# Design review: a minibinder against bacterial dihydrofolate reductase

The starting design was an 80-residue minibinder that met its target, a bacterial dihydrofolate reductase, through its second helix, the following loop and its strands. Every structure and binding effect described here was computed, not measured.

Target sequence: MPEIVLIAAVASNRVIGRDNKMIWNIPEDMAHFKALTAGHCVLMGRKTWESLPPHFRPLPGRRNIVISRQENYAAPGAEVADSLENGLQLASTDGTVFIIGGEQVYRQAMAVADRLEITEVALEPEGDAWFPEIPAVDWREVQKNTPSSQSGTGFSFVTYRRK

Starting binder sequence: SKEEIYKILKNLLLEAIKEAGITDPELIQKIIDNFKIYFDIEGDFDFFFFNVDDYQVSAFLPPPGADPKEKPSVSIKKLQ

Predicted complex (target, then binder):
Amino acid sequence: MPEIVLIAAVASNRVIGRDNKMIWNIPEDMAHFKALTAGHCVLMGRKTWESLPPHFRPLPGRRNIVISRQENYAAPGAEVADSLENGLQLASTDGTVFIIGGEQVYRQAMAVADRLEITEVALEPEGDAWFPEIPAVDWREVQKNTPSSQSGTGFSFVTYRRK
Amino acid sequence: SKEEIYKILKNLLLEAIKEAGITDPELIQKIIDNFKIYFDIEGDFDFFFFNVDDYQVSAFLPPPGADPKEKPSVSIKKLQ
Repeated sequence: MPEIVLIAAVASNRVIGRDNKMIWNIPEDMAHFKALTAGHCVLMGRKTWESLPPHFRPLPGRRNIVISRQENYAAPGAEVADSLENGLQLASTDGTVFIIGGEQVYRQAMAVADRLEITEVALEPEGDAWFPEIPAVDWREVQKNTPSSQSGTGFSFVTYRRK
Repeated sequence: SKEEIYKILKNLLLEAIKEAGITDPELIQKIIDNFKIYFDIEGDFDFFFFNVDDYQVSAFLPPPGADPKEKPSVSIKKLQ
């Protein structure tokens, strides 16, 4: 089985988005995401797939898997699975699979994830999508890095591993 | 050079701004400022995108040795 990693930027109030779009600009987080996921499988829900700019559907240099329950859903350049379980089965030969969103996929994947790569964003915005709680009884912070922010929004890169 | 690449992408950005019908000087300056920050941080990565107000800006730079038909591009999409 691959190592299952959730990667997300998460506000202090757990918001991850509003109206299917990012609600902050942290260029360092984009670079971090690209560096961690490059050459690996990425798995996402339909809404996250549709939020990507068309030129980046699929995300280059990565195997893309899209979860959709819609019959005959077409995701050109990606593989489509009708559930998280079936998506992870498609990725069974990969070394690492990154779950990149959205809320429903994160919530389901928390039960099976091995590692969390969280960008903790120092904001409390309004939103309509949330990252699931990270129970301290189940998850241990193993690394935290707080770079200088060029955009002015405070953030930290935090790695959690399942206890 | 990184400076020459930025000039190419910035010219494409200015064309994309015009094609999107964006005329508000404050919005234009926000887009350019964020574009520069993303370009500086991403370095020679092959893509980046970001949102400003209701617009998504995306940029693509083909890596060395890519298909010759692949060209640098910048686009702006109005979000719903």

The binder's Ile37, Tyr38 and Ile41 gathered around target Pro27. In the loop, Glu42 and Phe47 engaged target Lys34, while Phe47, Phe49 and Phe60 surrounded target Phe56. Each candidate was made from, and compared with, the best design so far, called the incumbent. All changes refer to binder residues.

## 1. E42L

In this model, E42L appeared to leave the binder no better or worse at binding. Glu42, in the loop after helix 2, had formed a salt bridge with target Lys34 and a hydrogen bond to the Ala31 backbone. Leucine gave up both but still lay against target Met30 and Ala31, so nonpolar contact may have compensated. The incumbent stayed.

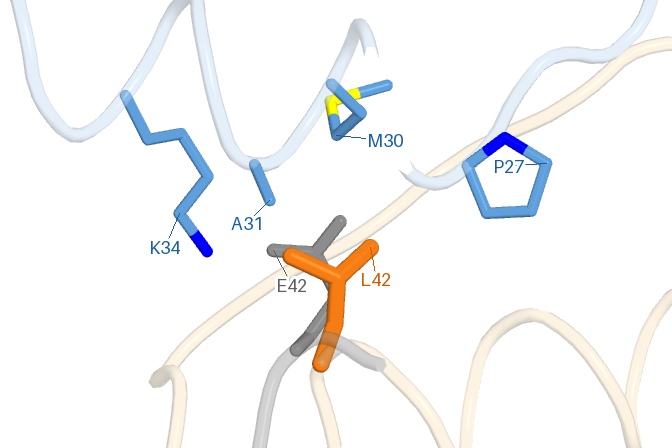
E42L near target Pro27, Met30, Ala31 and Lys34, with the old side chain gray, the new one orange and target residues blue. Throughout, dashed lines are the polar contacts of just the one model drawn; the description keeps to bonds found in a majority of the models.

## 2. I41A/F49M

The I41A/F49M variant showed reduced predicted binding and was dropped. Ile41 in helix 2 had rested on target Pro27, Glu28 and Gln150, and Phe49 in strand 1 on Met22, Met30, Pro53 and Phe56. The candidate could not be placed reliably. Shortening one side chain and making the other flexible probably weakened the nonpolar fit, though their effects could not be separated.

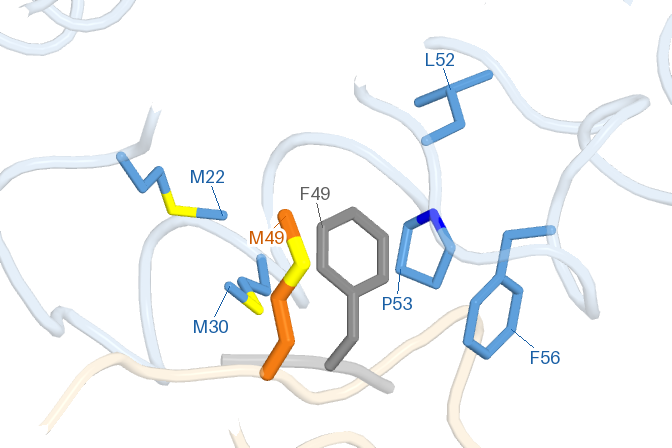
F49M near target Met22, Met30, Leu52, Pro53 and Phe56.

## 3. I41N/F50H

I41N/F50H left the predicted hold on the target far looser than the incumbent's, and was rejected. No dependable pose emerged. Asparagine put a polar amide where Ile41 had covered target Pro27, whereas Phe50 in strand 1 had only grazed target Asn25. Losing Ile41 was a plausible cause, but histidine might also have disturbed the binder's fold.

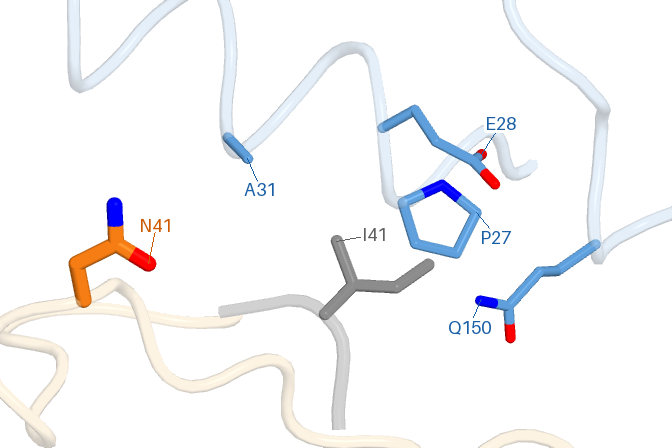
I41N, laid onto the earlier design's pose, near target Pro27, Glu28, Ala31 and Gln150.

## 4. D53E

The computed binding call for D53E was essentially no change. Neither acid made lasting target contact from this loop position, so an extra methylene presumably mattered little. A salt bridge appeared between binder Asp46 and target Lys34 without evident benefit. The incumbent remained.

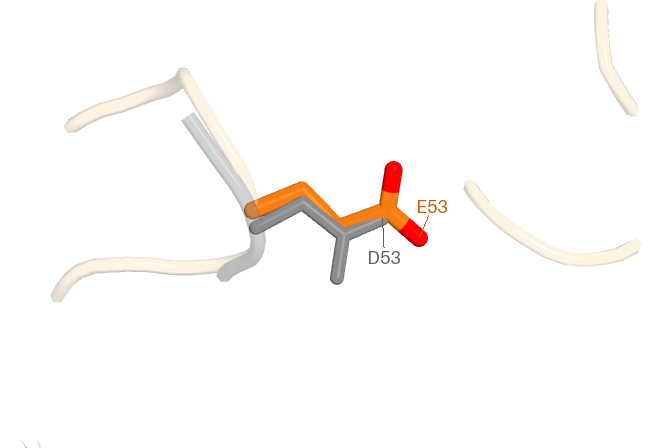
D53E, with no target residue close enough to be drawn.

## 5. Q56E

Predicted affinity following Q56E turned out about the same, and the change was not kept. Glutamine and glutamate are similar in shape, and both leaned on target Pro53 from strand 2. The Asp46 bridge to target Lys34 appeared here too.

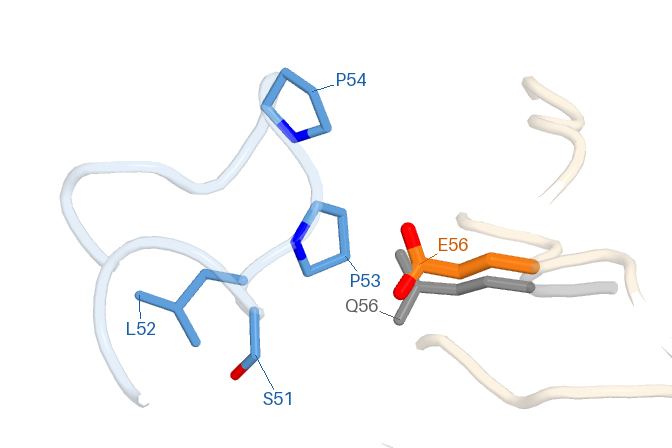
Q56E near target Ser51, Leu52, Pro53 and Pro54.

## 6. F49D/N51K

With F49D/N51K, the modelled interaction was severely undermined, and the candidate was discarded. Its placement was uncertain. In strand 1, aspartate brought a charge to the nonpolar patch Phe49 had covered. Lysine replaced Asn51, which had hydrogen-bonded to the backbone of target Met22 and, through its own backbone, to Asn25. Either substitution could have been costly.

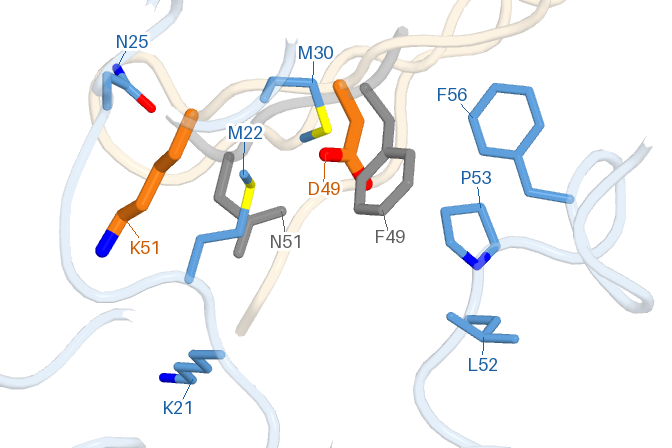
F49D/N51K near target Lys21, Met22, Asn25, Met30, Leu52, Pro53 and Phe56.

## 7. S73A/L79M

S73A/L79M appeared to leave modelled binding much as it was. Alanine lost the faint contact that Ser73, in strand 3, had made with target His55. Near the C-terminus, methionine lay against target Lys21 as leucine had. These peripheral positions seemed tolerant of conservative changes, and the incumbent stood.

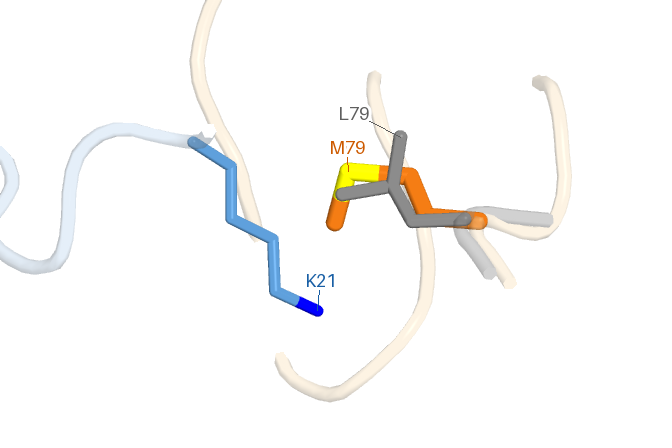
L79M beside target Lys21.

## 8. F48L

The F48L variant showed improved predicted binding and became the incumbent. Phe48 in strand 1 had only brushed target Lys34 and Phe56, and leucine did likewise while also skimming Met30.

The larger differences lay elsewhere. Binder Tyr38 gained a hydrogen bond to target Asn25, Gln56 gained one to the Ser51 backbone, and Asp46 bridged to Lys34. Binder Glu42 lost contact with target Met30, and Asn51 lost its bond to Met22. The smaller side chain may have let the binder settle differently.

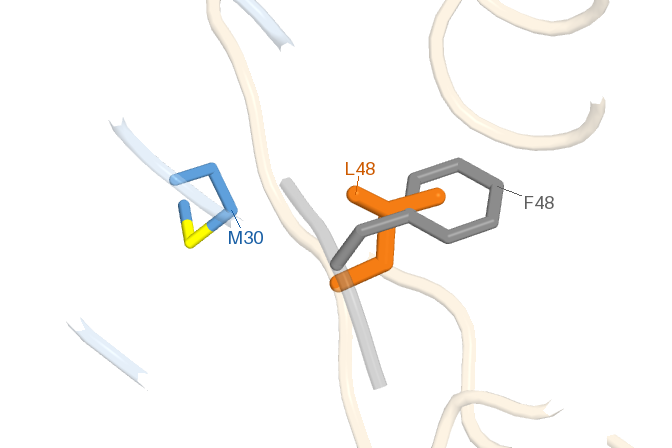
F48L beside target Met30.

## 9. N34I/E42L/A59V

N34I/E42L/A59V tightened the predicted hold on the target, and all three changes were carried forward. In helix 2, Ile34 sat against target Asn25, which asparagine had scarcely reached. Leu42 traded the contact and salt bridge with target Lys34 for contact with Met30, retaining Ala31. Val59 in strand 2 stayed as marginal to target Phe56 as alanine had been.

Binder Asp46 added a bridge to target Arg62, and Phe47 reached Met30 and Phe33, although Phe49 left Met30. Broader nonpolar contact may have helped, but no single change could be credited, and E42L alone had been neutral earlier.

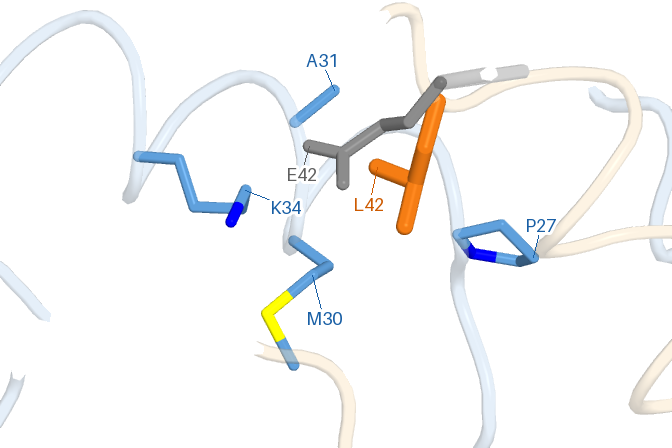
E42L near target Pro27, Met30, Ala31 and Lys34.

## 10. D46F

The computed binding call for D46F was a large loss, so Asp46 stayed. From the loop, its carboxylate had paired with target Lys34 and Arg62, while phenylalanine merely grazed Lys34. Neighbouring Phe47 also lost target Met30, Phe33 and its backbone hydrogen bond to Lys34. The acid probably both complemented the basic patch and helped position the loop.

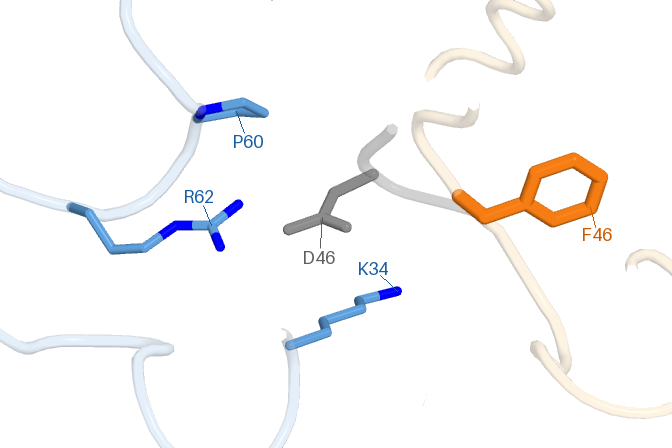
D46F near target Lys34, Pro60 and Arg62.

## 11. F47Y/V59I/F60Q

Predicted affinity following F47Y/V59I/F60Q turned out far lower, and the incumbent was retained. No trustworthy pose was found. Phe47 had nestled among target Met30, Phe33, Lys34, Phe56, Leu59, Pro60 and Arg62, where a tyrosine hydroxyl might fit poorly. In strand 2, glutamine removed the ring that had met target His55 and Phe56, and isoleucine enlarged a marginal residue. The individual costs remained unknown.

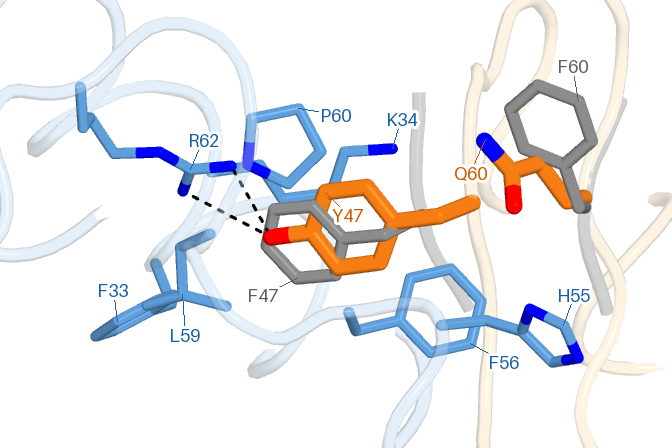
F47Y and F60Q near target Phe33, Lys34, His55, Phe56, Leu59, Pro60 and Arg62.

## 12. I34K

Due to I34K, the modelled interaction was badly weakened, and the change was rejected. The binder's Ile34 had rested on target Asn25, but with lysine the complex had no reliable arrangement. Since asparagine had been tolerated here, length or positive charge was a likelier problem than polarity alone.

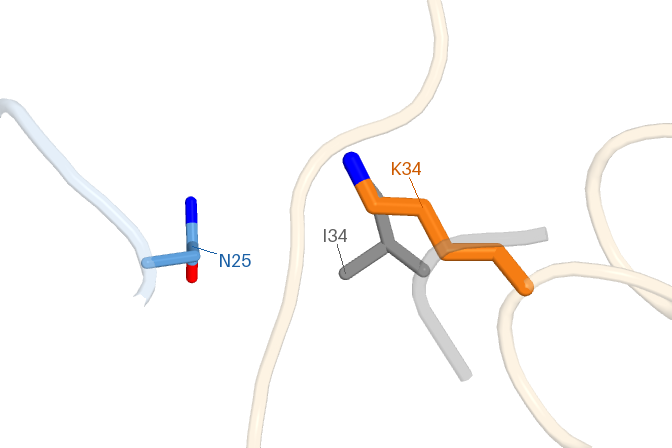
I34K beside target Asn25.

## 13. I37L/Q56E

In this model, I37L/Q56E appeared to make the binder better at binding, and it became the incumbent. In helix 2, Ile37 had touched target Pro27, whereas leucine reached Gln150 and Ser151. Glu56 kept its contact with target Pro53 but lost glutamine's hydrogen bond to the Ser51 backbone. Target Lys34 gained contact with binder Leu42 and a salt bridge with Asp44.

The earlier neutral result for Q56E hinted that leucine's different reach mattered, but that comparison used another background.

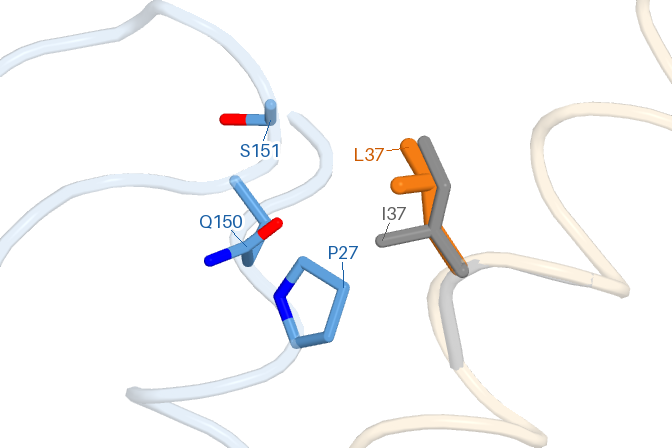
I37L near target Pro27, Gln150 and Ser151.

## 14. F47A

The F47A variant showed sharply reduced predicted binding and was dropped. Of the phenylalanine's many target partners, alanine kept only Phe56. Binder Leu42 and Asp44 also lost target Lys34, and Asp46 lost Arg62, although Leu37 picked up Pro27. This single change suggested that the ring anchored the whole loop.

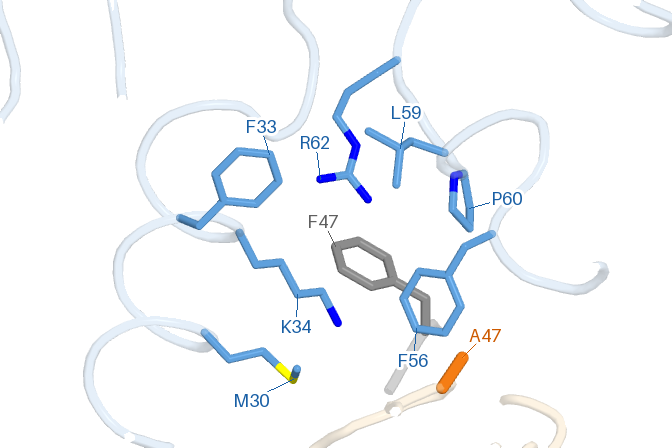
F47A near target Met30, Phe33, Lys34, Phe56, Leu59, Pro60 and Arg62.

## 15. F47N/F60L

F47N/F60L left the predicted hold far looser, and the incumbent remained. Asn47 kept the backbone hydrogen bond to target Lys34 but otherwise touched only Phe56, while Leu60 preserved the contacts with target His55 and Phe56. Binder Leu42 and Asp44 again lost target Lys34, and Asp46 lost Pro60, though Asp53 gained a backbone hydrogen bond to Lys21. The resemblance to F47A pointed to position 47 as the likely cause.

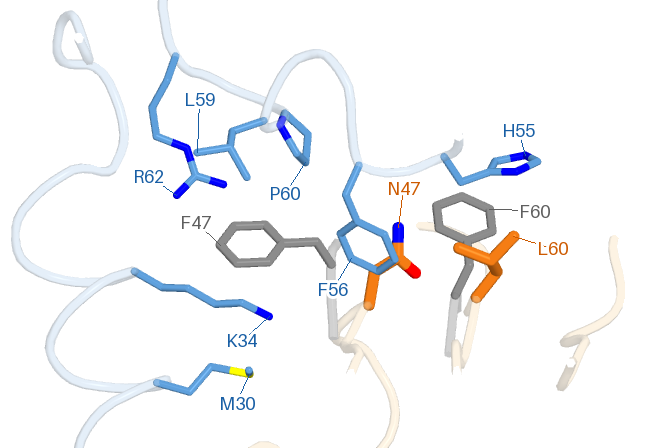
F47N/F60L near target Met30, Lys34, His55, Phe56, Leu59, Pro60 and Arg62.

## The final design

The best design was candidate 13, carrying N34I/I37L/E42L/F48L/Q56E/A59V. It was predicted to bind far better than the start, with a confidently modelled interface.

Final binder sequence: SKEEIYKILKNLLLEAIKEAGITDPELIQKIIDIFKLYFDILGDFDFLFFNVDDYEVSVFLPPPGADPKEKPSVSIKKLQ

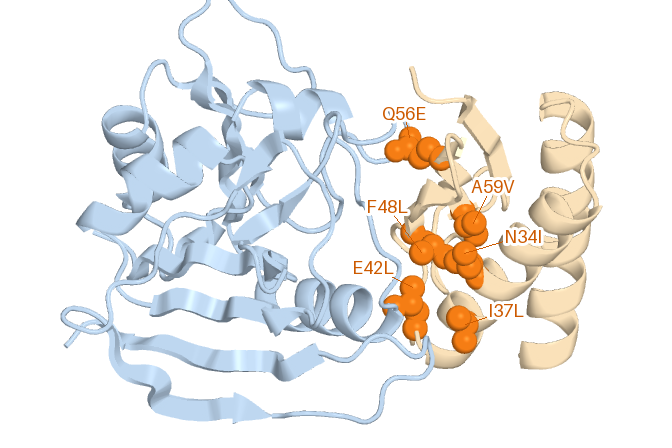
The final complex, with the target pale blue, the binder pale orange and side chains that differ from the start as orange spheres.

## What the target wanted

The predictions favored phenylalanine at binder position 47, in the largely nonpolar site around target Phe33, Phe56 and Leu59. Beside it they favored acids, particularly Asp46 facing target Lys34 and Arg62, with Asp44 also reaching Lys34.

The best model laid nonpolar Ile34, Leu37, Ile41 and Leu42 along target Asn25, Pro27, Met30 and the Gln150 loop, with Tyr38 and Asn51 supplying hydrogen bonds. Binder Phe49 and Phe60 covered the target's Pro53 to Phe56 stretch. Most of these positions were changed only in combination, or never, so their individual requirements were less certain. At the barely contacting position 48, leucine was favored over phenylalanine, while conservative changes at 53, 56, 73 and 79 made little difference.

The predictions argued most directly against alanine at 47, phenylalanine at 46 and lysine at 34, and more tentatively against polar residues at 47 or smaller or polar ones at 41 and 49.